# Nanobody replacements at the surface of a DUF3630 family protein

The surface that the nanobody (VHH) covers on its target, a DUF3630 family protein from Gammaproteobacteria, is made of short strands and loops carrying tryptophans and several acidic side chains. All structures and binding effects described here are computed, and none has been measured.

Target sequence: MSWMPISKDALENEIASQCKDISDEELAYFNKIRVPLESVKIERWGNTESGFVVAKVGATIIFYEDIEEGFEITELNEQGAISDYGASQFTLQQVINQLRASTS

Starting nanobody: QVQLQESGGGLEQAGDSLRLSCAASGLTSSNYYMGWFRQAPGKEREFVAYIFRRSGRTYYTNSVKGRFTISRDNAKNTVYLQMNSLKPEDTAVYYCARSSRFRGDDILGTVDYWGQGTQVTVSS

A model of the two together, with the target as the first chain:
């Protein structure tokens, strides 16, 4: 099998692994904004699938895009689902630094 | 500049098979989604199939599920559409497409690059 949806445990391990690659300041910020992994609907090409919200800052969320294996930054739609995101495939460090810069 | 070149279109009988190819060339600095749309006369372009570059996960519009298969050759920057059990309603110009963003309420608007299209005609 070439692809499977990421499990909650596997994503927690991925986050922990990536936390080892960031500075103490970056980690402190992430711990401030992170949430316990929360299931969320993702609308993909006419299909309703699921994923996990990893962090929140106001209306902005970070989620893990498990098809191309990277973090993405978006906002939930009116139905509380993810339906608009880029092909960014950010590392955890990259999304942390983008949010830190934008919330200065 | 990114260019998408389709090939493999033609005239077929209902029940036959056809394989389309789309070769991508040009500089790319970002990740992307790549796939196929089609446009019948007098209709808007509609999504047919996408394949993700890394994972290989595929998505299909309902009317082609079980009949069409999208695949890729990442070394050649090429995607393929194998169309089996063709029906007259599959008649359309087929367009290769590349997108750097997904937006569920505007799938067409997310396409960054289109191919020139290849005609597929299926007679009954």
């Amino acid at each position: 099998m070439s692809w499977m949806p990421i499990s909650k445990d596997a994503l927690e391990n991925e986050i922990a692994s990536q936390c080892k690659d960031i500075s103490d300041e970056e980690l402190a910020y992430f711990n401030k904004i992170r949430v316990p992994l929360e299931s969320v609907k993702i609308e993909r090409w006419g299909n309703t699938e699921s994923g996990f919200v990893v962090a929140k800052v106001g209306a902005t969320i970070i989620f893990y895009e498990d098809i191309e294996e990277g973090f993405e930054i978006t906002e939930l739609n009116e139905q509380g689902a993810i339906s608009d995101y880029g092909a960014s495939q950010f590392t955890l460090q990259q999304v942390i630094n983008q949010l830190r810069a934008s919330t200065s | 500049q990114v260019q998408l070149q389709e090939s493999g279109g033609g005239l077929e009988q209902a029940g036959d098979s056809l394989r389309l190819s789309c070769a991508a060339s040009g500089l790319t600095s970002s990740n992307y989604y790549m796939g196929w749309f089609r446009q019948a006369p007098g209709k808007e372009r509609e999504f047919v199939a996408y394949i993700f570059r890394r994972s290989g996960r595929t998505y299909y519009t309902n009317s082609v599920k079980g009949r069409f298969t999208i695949s890729r050759d990442n070394a050649k920057n090429t995607v393929y559409l194998q169309m089996n059990s063709l029906k007259p309603e599959d008649t359309a110009v087929y367009y290769c497409a590349r997108s750097s963003r997904f937006r569920g309420d505007d799938i067409l608007g997310t396409v960054d690059y289109w191919g020139q299209g290849t005609q597929v005609t299926v007679s009954s």

Numbering is sequential along each chain and follows no antibody scheme. Replacements are always in the binder, and each step is compared with the parent sequence, the best design up to that point.

## Around target W45 and the I67–E68 loop

The first step replaces F with K at position 52, where the CDR2 ring rests on target W45, I67 and E68. A large destabilization of the complex is predicted. No reliable binding pose emerges, and the loss of a nonpolar ring is a plausible cause.

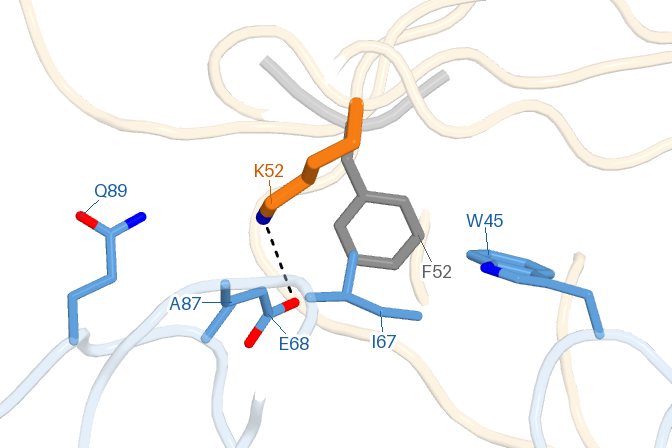
F to K at position 52 near target W45, I67 and E68, with the old side chain gray, the new one orange and target residues blue. Throughout, dashed lines are the polar contacts of just the one model drawn; some don't hold up in repeat predictions, and the text doesn't count them.

In CDR3, I107 lies against target W45. With I to L at position 107, predicted stability is about unchanged. Leucine keeps the contact, suggesting that either aliphatic shape serves.

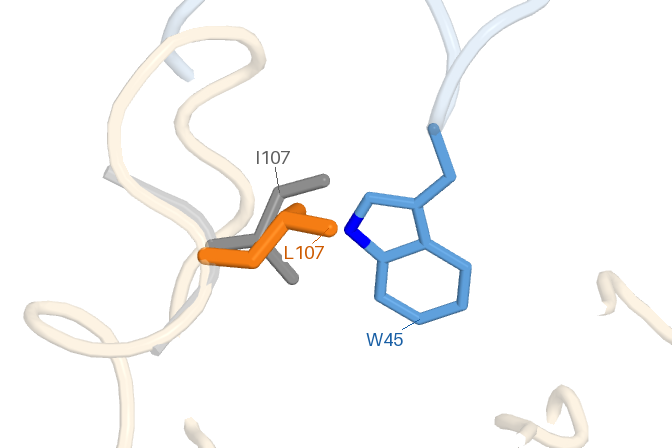
I to L at position 107 beside target W45.

The next step pairs Y to M at position 33 with R to I at position 57. Y33 touches target W45 and A87, while R57 meets W3 and I67 and forms a salt bridge with E49. The pair is predicted to destabilize the complex. The pose is uncertain, and losing the ring, the charge or both could be responsible.

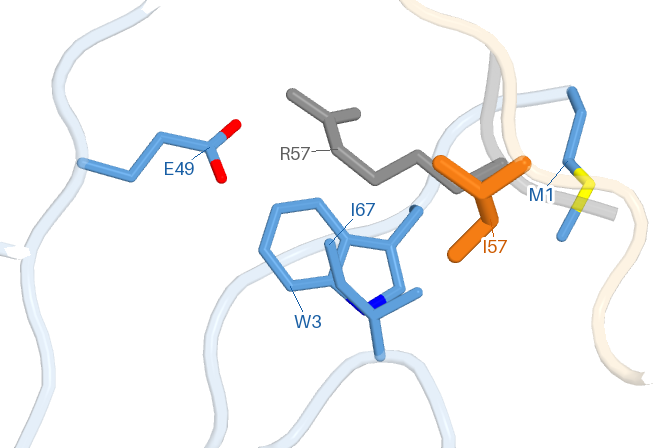
R to I at position 57 near target W3, E49 and I67.

S to D at position 55 alters a serine that hydrogen-bonds to target E68 and the I67 backbone. The complex is predicted to be destabilized. No dependable pose results, but repulsion between the new carboxylate and E68 is a reasonable explanation.

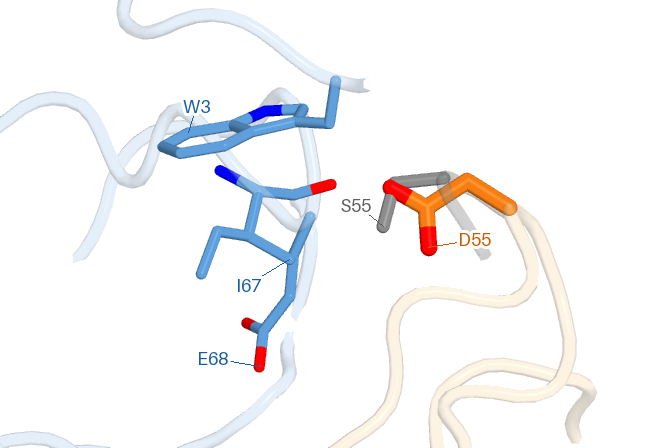
S to D at position 55 near target W3, I67 and E68.

Y to I at position 33, made alone, removes the ring lying on target W45 and A87. Predicted stability stays much the same. Isoleucine reaches both residues, so an aromatic side chain appears unnecessary here.

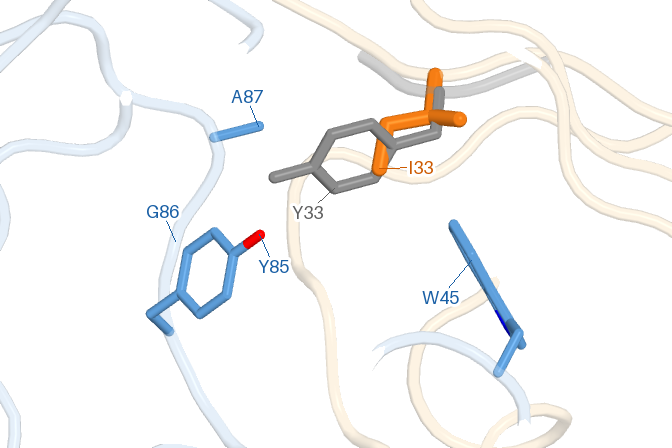
Y to I at position 33 near target W45 and A87.

## The CDR3 backbone and the CDR2 contacts

G104 makes a backbone-to-backbone hydrogen bond with target S83. G to A at position 104 is predicted to stabilize the complex, and it joins the parent sequence. The bond persists, alanine adds packing on S83, and binder R101 settles against target D84. The methyl group probably fills a small gap and may also stiffen the loop.

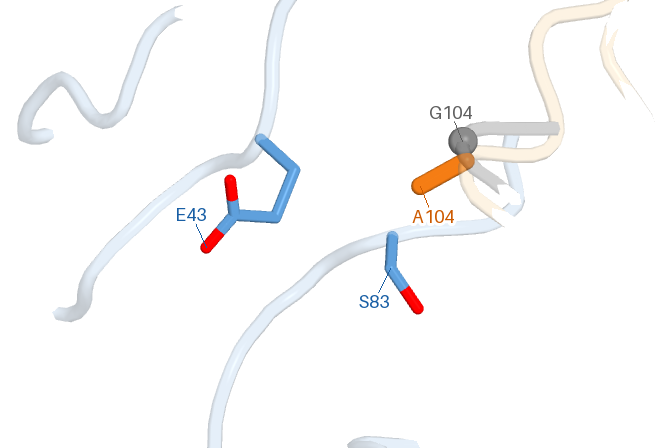
G to A at position 104 near target E43 and S83.

S to G at position 55 is then combined with Y to L at position 59. S55 bonds to target I67 and E68, while Y59 spans R44, W45, N47, E49 and I67 and hydrogen-bonds to E49. This step is predicted to destabilize the complex greatly. Glycine only grazes the target, leucine retains just R44 and N47, and binder Y33 and F52 leave W45. Either replacement could contribute.

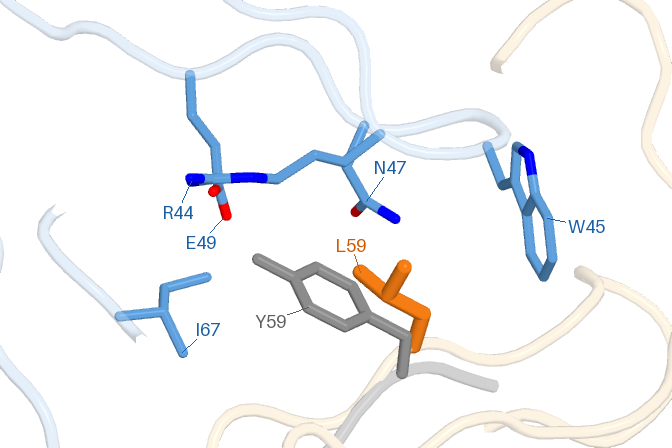
Y to L at position 59 near target R44, W45, N47, E49 and I67.

Another step joins S to N at position 55, on the same I67–E68 loop, with S to T at position 100, whose backbone bonds to that of target A87. A large stabilization is predicted, and both replacements enter the parent sequence. N55 keeps only the bond to the I67 backbone, and T100 preserves the bond to A87. Binder K65 gains a hydrogen bond to target N47, and binder S99 contacts W45, although F52 loses it. Threonine's branching may favor an extended backbone, but the two effects cannot be separated.

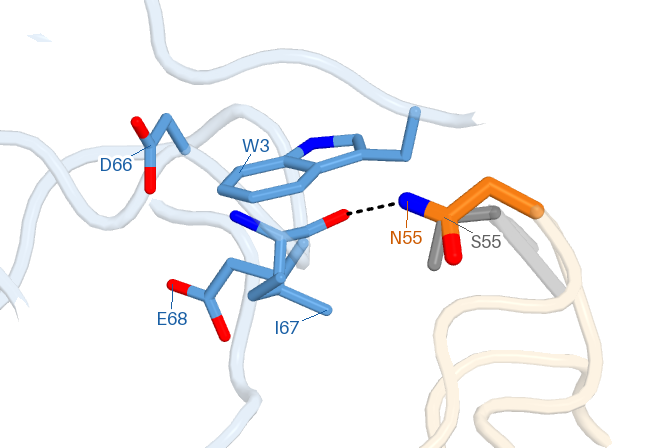
S to N at position 55 near target I67 and E68.

## CDR3 side chains

T to L at position 110 changes a residue that only brushes target W45. Destabilization of the complex is predicted. Leucine makes no persistent target contact, and so small a difference does not explain the result.

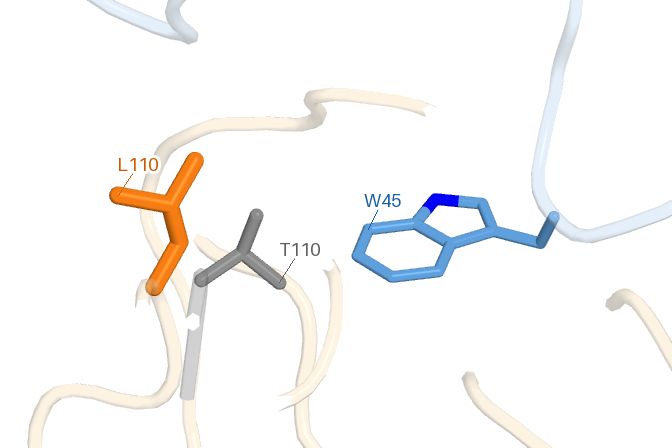
T to L at position 110 near target W45.

Binder S99 now sits against target W45. S to R at position 99 is predicted to destabilize the complex severely. The pose becomes unreliable, perhaps because a long, charged side chain cannot fit beside the indole ring.

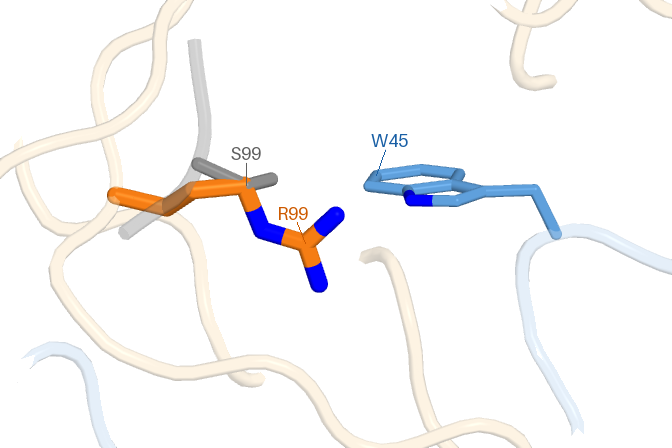
S to R at position 99 beside target W45.

D to S at position 105 involves a residue with no lasting target contact. It is predicted to leave stability essentially unaltered. Serine also stays clear, consistent with a position outside the interface.

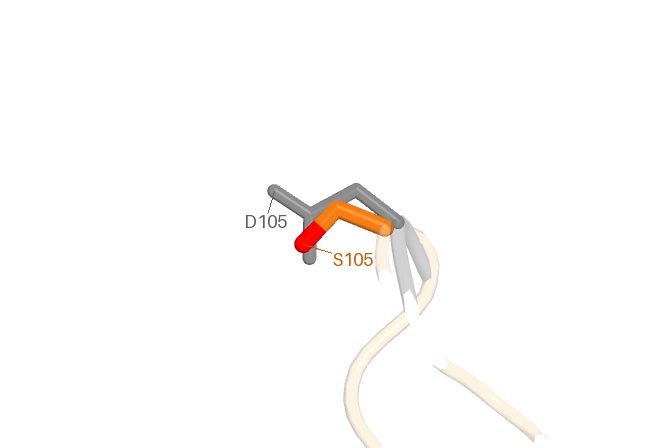
D to S at position 105, with no target residue close enough to be drawn.

F to S at position 102 comes with R to A at position 103. F102 packs among target E43, R44, W45 and Y85, and R103 forms a salt bridge with D84. Together they are predicted to destabilize the complex strongly. S102 retains only Y85, including their backbone hydrogen bond, and A103 scarcely reaches the target. Lost ring packing and lost charge pairing may both matter.

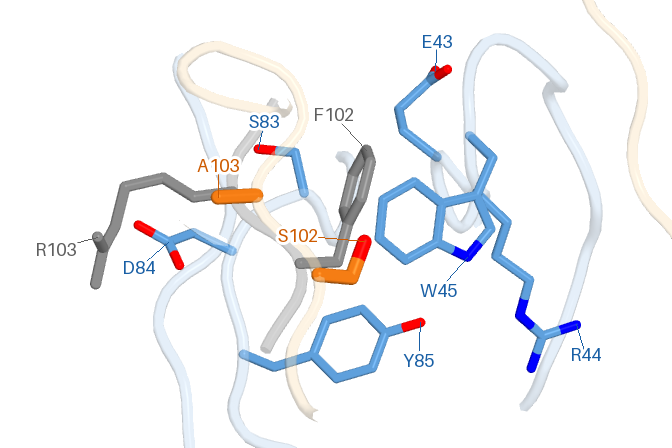
F to S at position 102 and R to A at position 103 near target E43, R44, W45, D84 and Y85.

## CDR2 and the neighboring loops

Y to V at position 50 is paired with N to S at position 55. Y50 lies on target W45, and N55 bonds to the I67 backbone. Stabilization is predicted, and both are carried forward, restoring the original serine. V50 still touches W45, which binder F37 now reaches too, while S55 keeps its I67 bond and adds contacts with W3, I67 and E68. Valine may leave more room around W45, though neither replacement is tested alone.

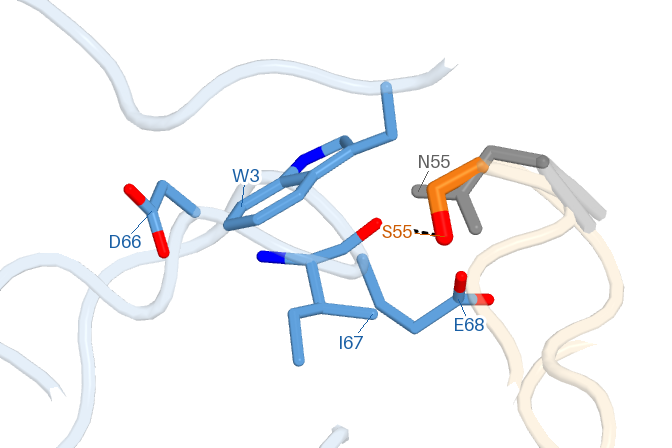
N to S at position 55 near target W3, I67 and E68.

R to E at position 57 and Y to I at position 59 alter two residues that touch target I67 and bind E49, by a salt bridge and a hydrogen bond respectively. The prediction is a large destabilization. E57 contacts only W3, and I59 only R44 and W45. The loss of both links to E49 and I67 is a likely cause.

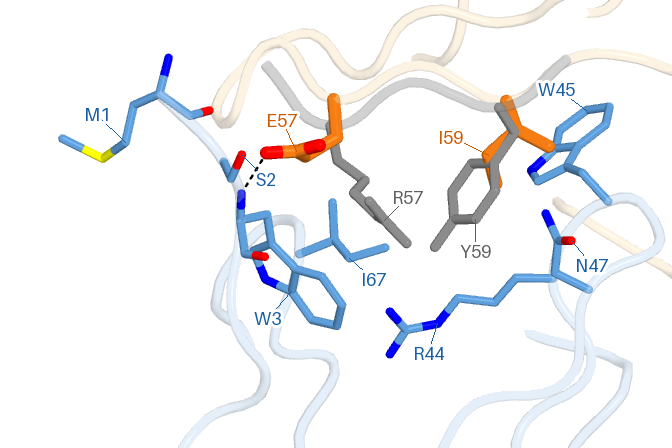
R to E at position 57 and Y to I at position 59 near target W3, R44, W45 and I67.

A to T at position 104 enlarges the side chain resting on target S83. This is predicted to destabilize the complex. Threonine adds a hydrogen bond to the S83 backbone but loses the packing, and binder F37 and T110 leave W45. The site seems to suit a methyl group better than either glycine or a branched side chain.

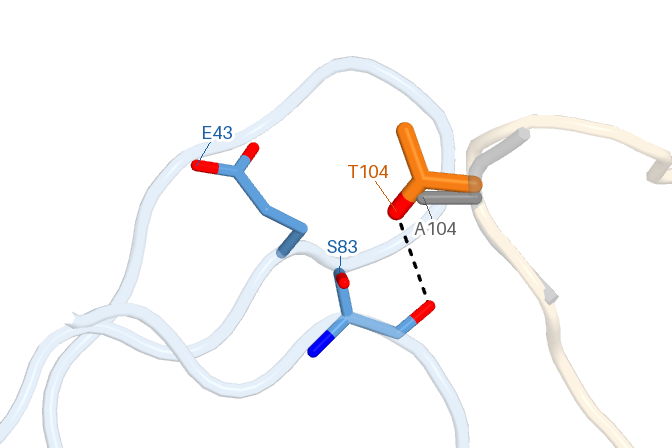
A to T at position 104 near target E43 and S83.

In CDR1, N31 hydrogen-bonds to the backbone of target S88. N to T at position 31 is predicted to make the complex less stable. Threonine touches E68, S88 and Q89 without forming that bond, and the added packing apparently does not compensate.

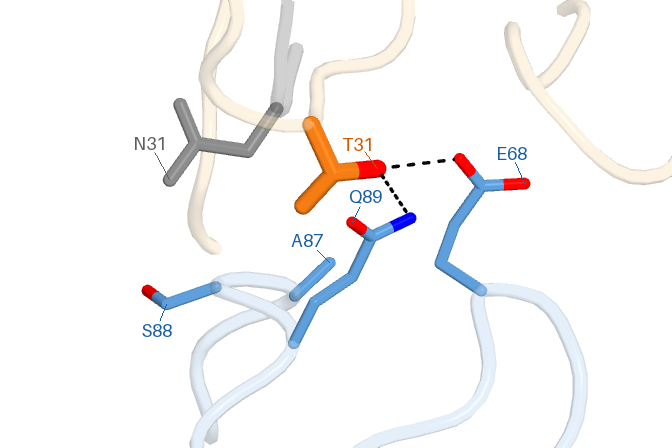
N to T at position 31 near target E68, S88 and Q89.

F to R at position 52 replaces the ring that again contacts target W45, I67 and E68. The complex is predicted to be greatly destabilized. Arginine keeps I67 and forms a salt bridge with E68, but it loses W45, and binder R54 loses its E68 contacts. As with lysine, positive charge seems a poor substitute for nonpolar packing.

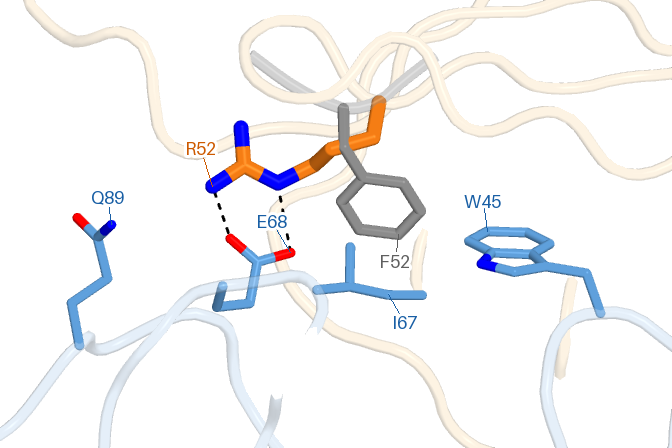
F to R at position 52 near target W45, I67 and E68.

Y to E at position 59 removes the ring stretching from target R44 to I67, along with its bond to E49. A severe destabilization is predicted. Glutamate makes only a hydrogen bond to N47, and binder R57 ends up near the like-charged target R44. Along with the leucine and isoleucine variants, this suggests that the site needs tyrosine's broad ring and hydroxyl.

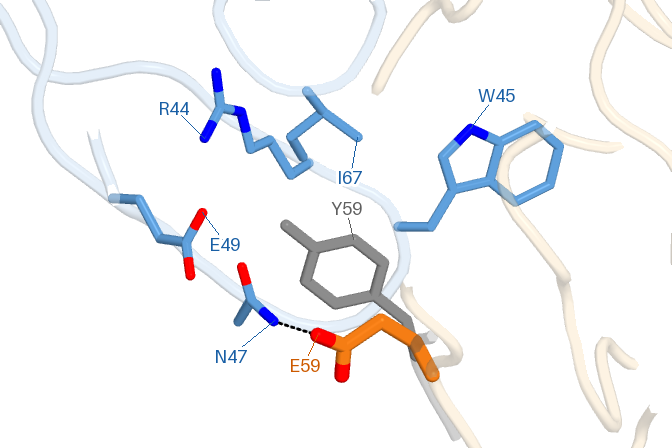
Y to E at position 59 near target R44, W45, N47, E49 and I67.

Y to F at position 33 accompanies F to W at position 52. Both old rings touch target W45, with Y33 also on A87 and F52 on I67 and E68. The combination is predicted to destabilize the complex greatly. F33 loses A87, while W52 trades W45 for A87. The larger ring may fit poorly, although its effect is not isolated.

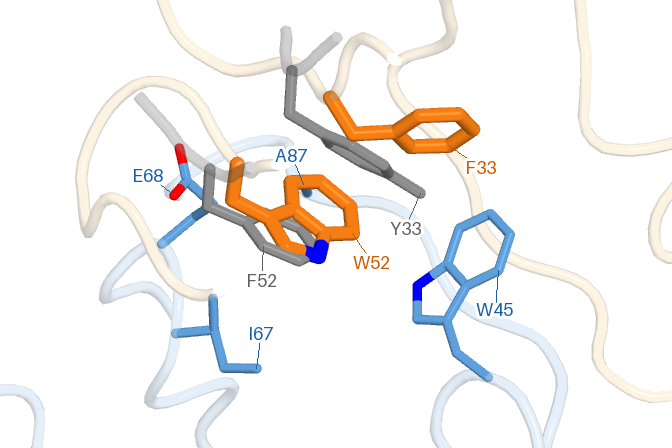
Y to F at position 33 and F to W at position 52 near target W45, I67, E68 and A87.

## What the target asks of a binder

The best design carries Y to V at position 50, S to T at position 100 and G to A at position 104. Its interface is modelled with confidence, and its complex is predicted to be far more stable than the starting one.

Final nanobody: QVQLQESGGGLEQAGDSLRLSCAASGLTSSNYYMGWFRQAPGKEREFVAVIFRRSGRTYYTNSVKGRFTISRDNAKNTVYLQMNSLKPEDTAVYYCARSTRFRADDILGTVDYWGQGTQVTVSS

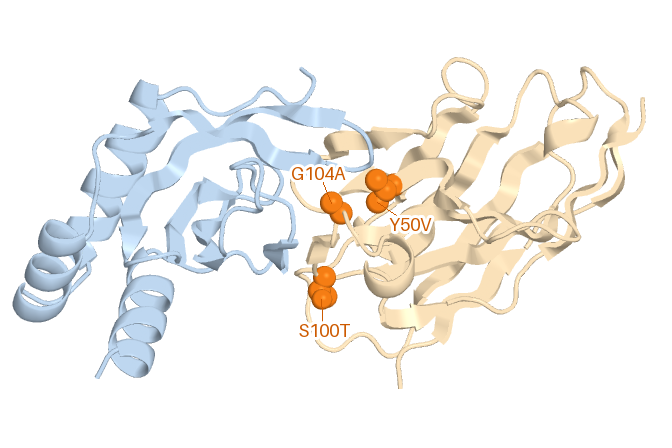
The final complex, with the target pale blue, the binder pale orange and side chains that differ from the start as orange spheres.

The predictions favor a close, largely nonpolar fit around target W45, with binder F52, Y59 and F102 supplying rings and F37, F47 and V50 completing the enclosure. Isoleucine is tolerated at position 33 and leucine at 107. In CDR3, the backbones of T100, F102 and A104 pair with target A87, Y85 and S83, and alanine is the preferred size at 104. The favored designs keep binder R54 and R57 opposite target E69 and E49, and R101 and R103 opposite D84. They also retain N31 and a small, neutral hydrogen-bonding residue at 55.

The predictions argue against positive charge at 52, acidic residues at 55 or 59, arginine at 99 and leucine at 110. A new salt bridge or hydrogen bond is not expected to help when it costs packing around target W45.